The target is a DUF6848 domain-containing protein from Eubacteriales.

Target sequence: MEQNKKAATKLEELREAYKSTGKKVYEVTITIEEDDESKKELGFIFRKPNTASYDRYMKMASASSTKAIRTFIQDNIVPEQEEELRDVVEEYPASAISIGEKLLYMLGLSKATSVKKL

Starting binder sequence: SELVVDINKFKSIKDFSEYRERVLAGGPSPRDRRILPDKFLEFVRRIRKKKKKKKKKKGGKNN

The predicted pose of the binder on its target:
Amino acid sequence: MEQNKKAATKLEELREAYKSTGKKVYEVTITIEEDDESKKELGFIFRKPNTASYDRYMKMASASSTKAIRTFIQDNIVPEQEEELRDVVEEYPASAISIGEKLLYMLGLSKATSVKKL
Amino acid sequence: SELVVDINKFKSIKDFSEYRERVLAGGPSPRDRRILPDKFLEFVRRIRKKKKKKKKKKGGKNN
């Protein structure tokens, strides 16, 4: 409980700080259900990926989509949350997929979109 | 050459963030990579405290 409060306070501090820099960042929130009555809500702030990060993701995804998405989110997590993300992914391996898919969606890189013929 | 970060030299969170990005882009040592996030957060907290003091000293809008 104390750790959740500290993480939420740190997240708010970082959100305000990155907003004041004017740089584009992406905040992803996931909910981890530990049991029927226990949920953990976690928030992570990501930088806008550069060309090298996208190239690495695309190259790796052809061999292993899970490894590619895990690397992608670790590449782009803000430095102040690097260890926190690593710890969460270690404890909840599926969280990397949830976080990464949400991030890719916000970036417009979600799964292949249906081509709408107009 | 070791990075020495004096957070008192920065006037805004944007200035520190730009400095930090320049250092991180240049292939920083493992020590610098660890220290910069801690110093950034420390600076952010100092700026927040300054804003609270300035608001309290002016009496705020609350009378």

Every structure and outcome described here reflects a computational prediction of the interface, and none comes from a laboratory measurement.

## Positions 36 and 37

The first mutant changes leucine 36 to isoleucine and proline 37 to alanine, both in the binder's second helix. Together they are predicted to boost binding greatly. Position 36 has no steady target contact before or after, while Ala37 rests against the target's Pro79 and Glu80, as the proline does. Elsewhere, binder Lys14 loses its hold on target Thr21.

These contacts do not explain the gain. Alanine may suit the helix better than proline, but neither change is tested alone. Both are carried forward.

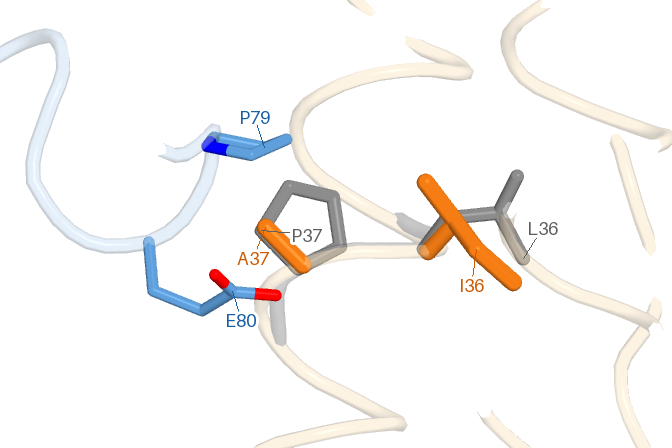
Leucine 36 to isoleucine and proline 37 to alanine by target Pro79 and Glu80, with old side chains gray, new ones orange and target residues blue. Here and below, any dashes link polar atoms that lie close in one sampled model; the discussion ignores those that don't recur across predictions.

## Position 16

Changing phenylalanine 16 to methionine, in the binder's first helix, is predicted to boost binding. Neither side chain steadily touches the target, and binder Phe40 loses contact with target Tyr18, so the interface offers no clear explanation. Met16 joins the best design so far.

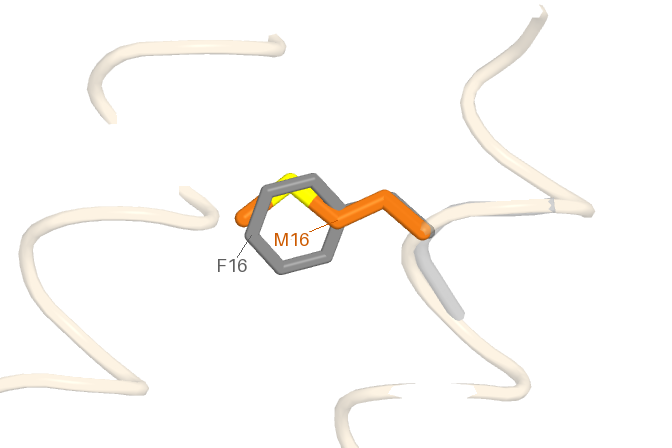
Phenylalanine 16 to methionine, with no target residue near enough to draw.

## Position 41

With leucine 41 changed to valine in the second helix, predicted binding is about the same. Leucine lies against the target's Lys10 and Leu14, whereas the shorter valine meets its Glu80. Binder Glu21 also gains a salt bridge to target Lys23. The gains may offset the losses, and Leu41 stays.

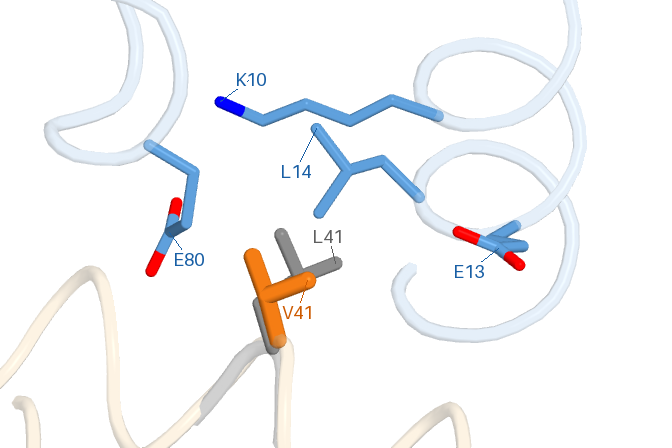
Leucine 41 to valine among target Lys10, Glu13, Leu14 and Glu80.

## Positions 33 and 45

This mutant changes arginine 33 to asparagine and arginine 45 to asparagine, both in the second helix, and is predicted to diminish binding sharply. In the best design so far, Arg33 forms a salt bridge with target Glu82, while Arg45 lies along target Glu13 and pairs with its charge. The mutant cannot be placed reliably on the target. Neutral asparagine can form neither bridge, a plausible cause, though the two losses cannot be separated. Both arginines remain.

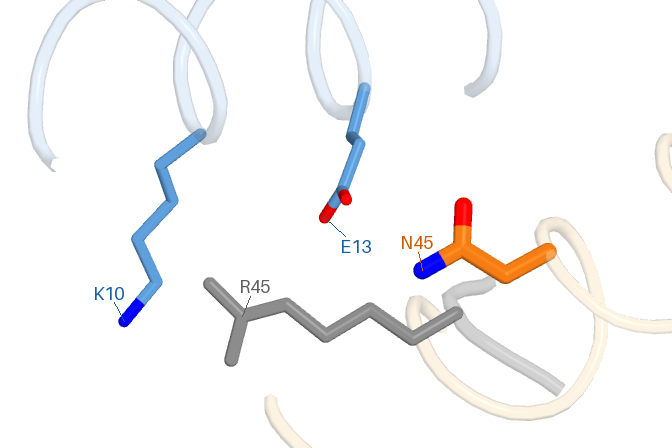
Arginine 45 to asparagine near target Lys10 and Glu13.

## Position 45

A single change, arginine 45 to glutamate, is predicted to diminish binding greatly. The new side chain still touches target Glu13, but two negative charges now sit where there was a salt bridge. Binder Arg48 also loses its bridge to target Glu16, and binder Arg20 its packing against target Tyr18, although binder Leu41 gains contact with target Glu80. Exchanging attraction for repulsion is the likely cause, and the change is dropped.

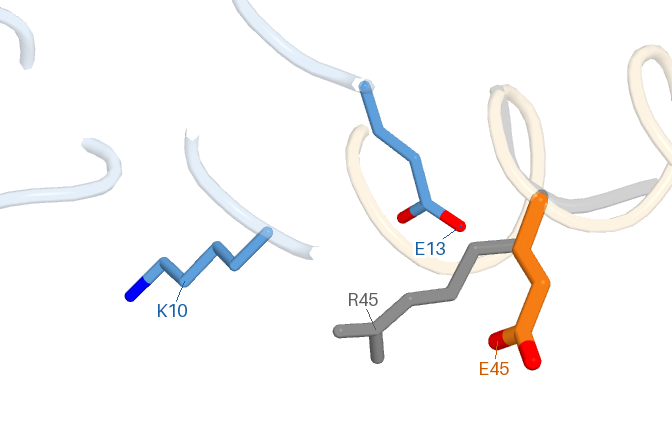
Arginine 45 to glutamate near target Lys10 and Glu13.

## Positions 24 and 45

Leucine 24 to glutamine, in the first helix, accompanies arginine 45 to tryptophan. The pair is predicted to diminish binding severely. Beforehand, Leu24 leans on target Pro79 and Arg45 pairs with target Glu13; afterward, no dependable arrangement emerges. Glutamine makes a nonpolar contact more polar, and tryptophan offers bulk without charge. Either could be responsible, and neither is kept.

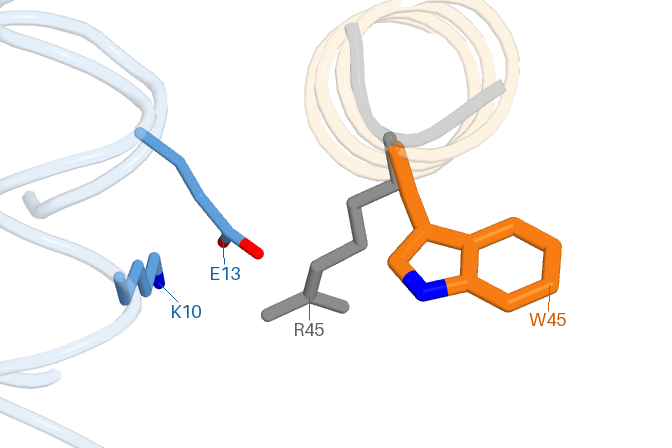
Arginine 45 to tryptophan, overlaid on the earlier design's pose, with target Lys10 and Glu13.

## Position 34

Changing arginine 34 to serine in the second helix leaves predicted binding essentially unchanged. Neither residue holds a steady target contact, which suggests that positive charge adds little without a partner. Arg34 stays.

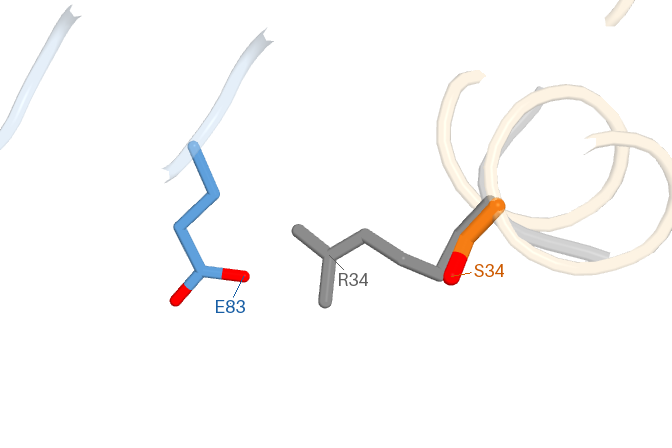
Arginine 34 to serine near target Glu83.

## Positions 34 and 40

Arginine 34 to glutamate and phenylalanine 40 to tyrosine, both in the second helix, are together predicted to diminish binding greatly. Arg34 has no regular partner, but Phe40 nestles against the target's Ala17 and Glu80. The mutant's placement is uncertain. Tyrosine's hydroxyl may fit poorly there, or the added negative charge may be unwelcome near an acidic surface. Both changes are discarded.

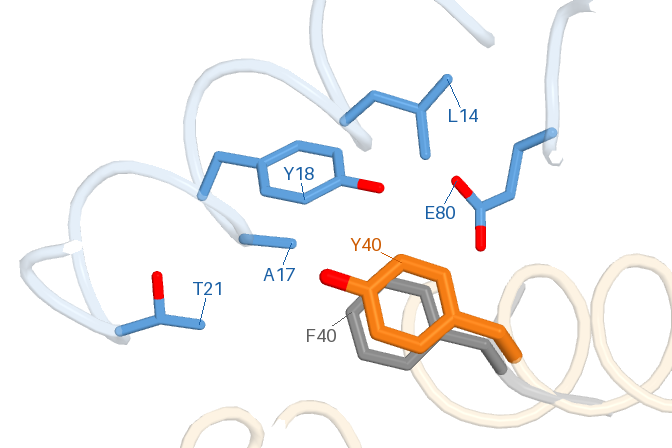
Phenylalanine 40 to tyrosine, overlaid on the earlier design's pose, with target Leu14, Ala17, Tyr18, Thr21 and Glu80.

## Position 48

Changing arginine 48 to valine, further along the second helix, is predicted to diminish binding. Arginine forms salt bridges with the target's Glu12, Glu13 and Glu16, whereas valine only grazes Glu13 and Glu16. Binder Lys51 picks up a bridge to Glu16, and binder Ile13 reaches target Ser20, but these apparently cannot replace a long, positive side chain at this acidic cluster. Arg48 is retained.

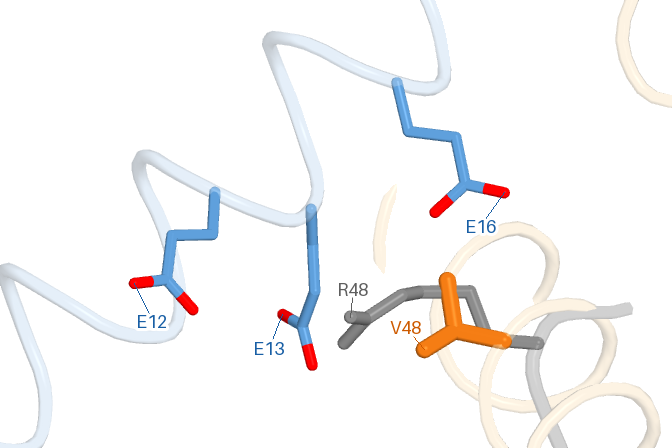
Arginine 48 to valine beside target Glu12, Glu13 and Glu16.

## Positions 34 and 48

Combining arginine 34 to glutamine with arginine 48 to valine is also predicted to diminish binding. Gln34 brushes target Glu83, where arginine has no lasting contact, and Val48 trades the salt bridges for a faint touch on target Glu13. The outcome resembles that of Val48 alone, so position 48 probably accounts for it. Neither change is adopted.

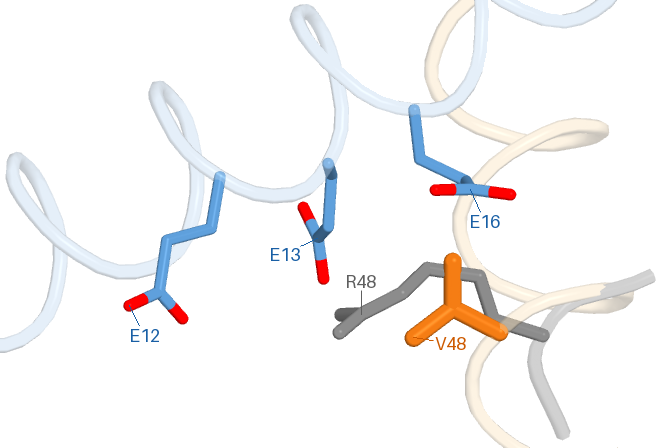
Arginine 48 to valine in the double mutant, with target Glu12, Glu13 and Glu16.

## Position 13

Isoleucine 13 to valine, in the first helix, makes little difference to predicted binding. Both branched side chains sit against target Ala17, so isoleucine's extra carbon seems dispensable. The best design so far keeps Ile13.

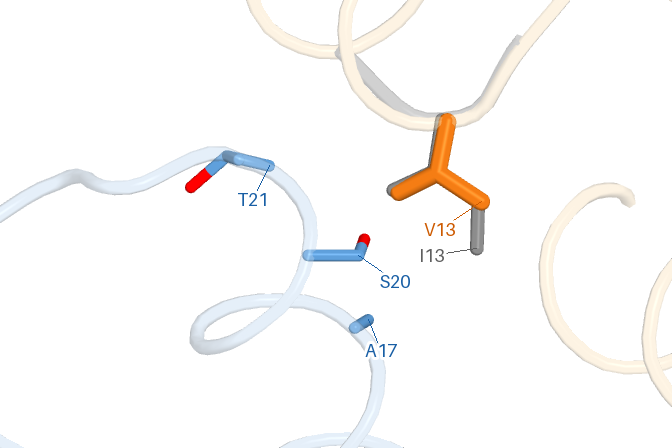
Isoleucine 13 to valine beside target Ala17, Ser20 and Thr21.

## Position 40

On its own, phenylalanine 40 to leucine is predicted to diminish binding drastically. The ring fits against the target's Ala17 and Glu80, while the leucine mutant finds no convincing position on the target. Because leucine is also hydrophobic, the ring's size and flat shape appear to matter. Phe40 stays.

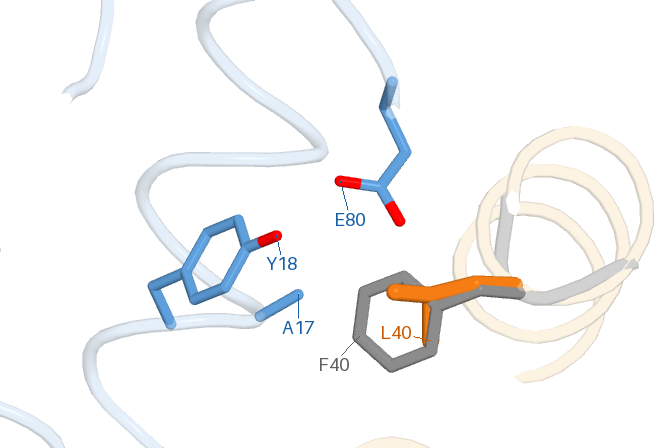
Phenylalanine 40 to leucine, overlaid on the earlier design's pose, with target Ala17, Tyr18 and Glu80.

## Positions 14 and 40

This mutant joins lysine 14 to tyrosine, in the first helix, with phenylalanine 40 to tyrosine. It is predicted to diminish binding greatly. In the best design so far, Lys14 merely skims target Thr21 and Phe40 lies against target Ala17 and Glu80; the mutant's contacts cannot be assigned with confidence. Both mutants carrying Tyr40 fare badly, which casts suspicion on the hydroxyl, although neither isolates it. Both changes are dropped.

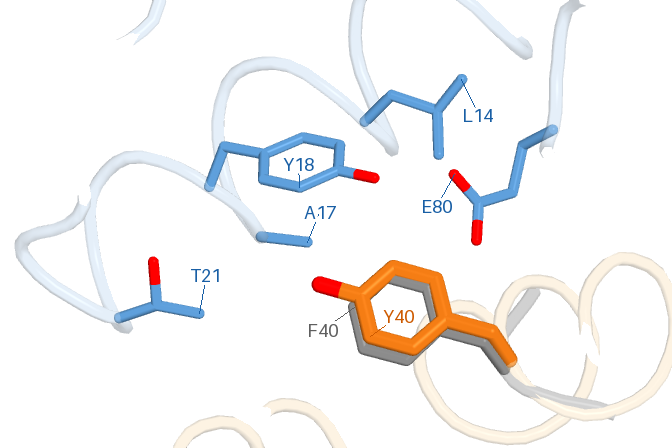
Phenylalanine 40 to tyrosine, superimposed on the earlier design's pose, among target Leu14, Ala17, Tyr18, Thr21 and Glu80.

## Positions 45 and 48

Changing arginine 45 to leucine and arginine 48 to alanine is predicted to diminish binding sharply. Between them, the arginines engage the target's Glu12, Glu13 and Glu16, and without them no reliable complex is modelled. Leucine and alanine both suit helices, so lost charge pairing is a likelier explanation than a disrupted helix. The arginines stay.

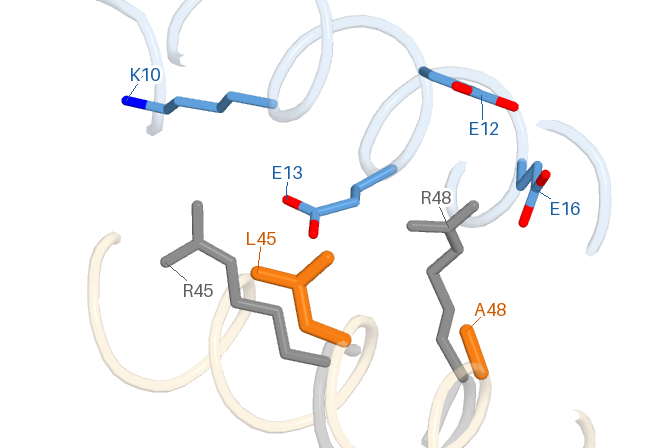
Arginine 45 to leucine and arginine 48 to alanine, overlaid on the earlier design's pose, with target Lys10, Glu12, Glu13 and Glu16.

## Position 20

In the first helix, arginine 20 to lysine is predicted to boost binding. Lysine preserves arginine's hydrogen bond to target Tyr18, its contact with Pro79 and its salt bridge to Glu80. It no longer lies against Tyr18, which binder Phe40 now touches again. The slimmer lysine may leave more room for that ring while doing the same polar work. Lys20 is carried forward.

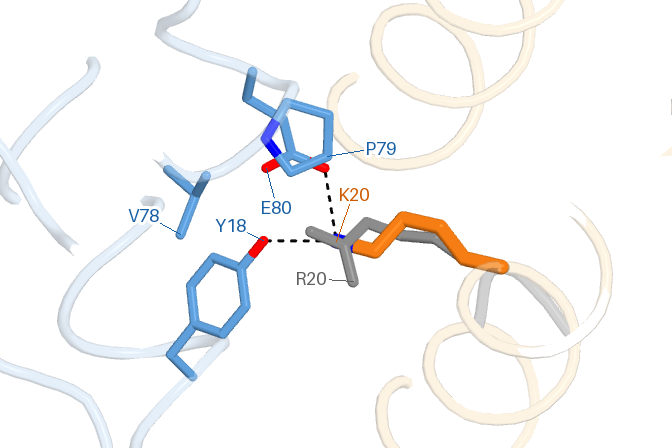
Arginine 20 to lysine among target Tyr18, Val78, Pro79 and Glu80.

## Position 22

Arginine 22 to serine, also in the first helix, is predicted to leave binding much as it is. Neither side chain engages the target steadily, so there seems little to gain or lose. Arg22 remains.

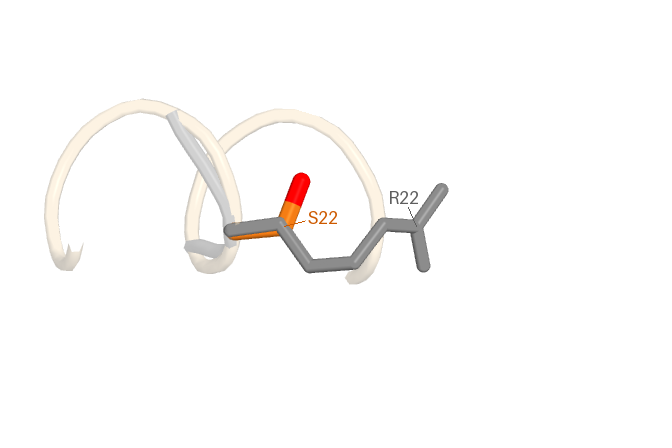
Arginine 22 to serine, with no target residue near enough to draw.

## Position 18

When the binder's glutamate 18 changes to aspartate in the first helix, predicted binding holds about level. Glutamate has no steady target contact, and aspartate only just reaches target Lys23, apparently too lightly to matter. The change is not kept.

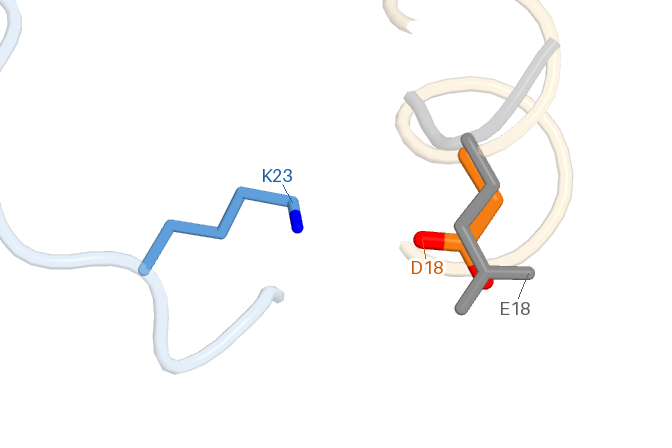
Glutamate 18 to aspartate near target Lys23.

## What the target favors

The best design overall carries Met16, Lys20, Ile36 and Ala37. Together these changes are predicted to boost binding greatly over the start, and the interface is modelled with confidence.

Final binder sequence: SELVVDINKFKSIKDMSEYKERVLAGGPSPRDRRIIADKFLEFVRRIRKKKKKKKKKKGGKNN

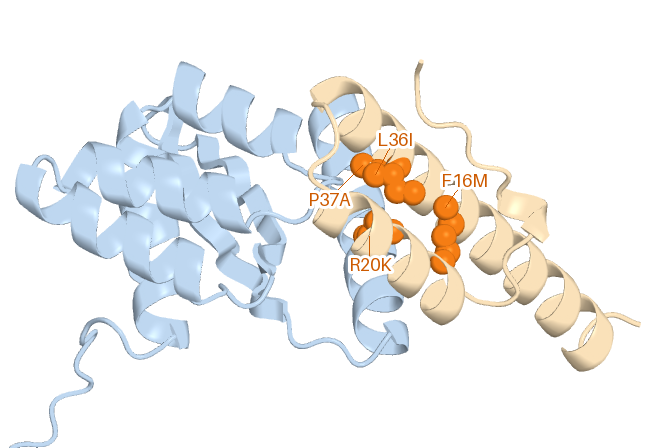
The final complex, with the target pale blue, the binder pale orange and side chains that differ from the start as orange spheres.

The predictions favor long, positive side chains facing the target's acidic helix, with binder Arg45 at Glu13 and binder Arg48 at Glu16 and its neighbors. They also favor phenylalanine at binder position 40, against the target's Ala17, Tyr18 and Glu80, and lysine over arginine at position 20, linking target Tyr18 to the loop bearing Pro79 and Glu80.

Around these, the binder's Ile13, Leu24, Ala37, Leu41 and Val44 supply nonpolar contacts, with valine tolerated at 13 and 41. Binder Arg33 pairs with target Glu82, though its contribution is never isolated. Met16 and the pairing of Ile36 with Ala37 are favored for reasons the contacts do not reveal, while binder positions 18, 22 and 34 tolerate the single changes tried.

The predictions argue against a negative charge at position 45, removing the arginine at 48, and leucine or, less certainly, tyrosine at 40.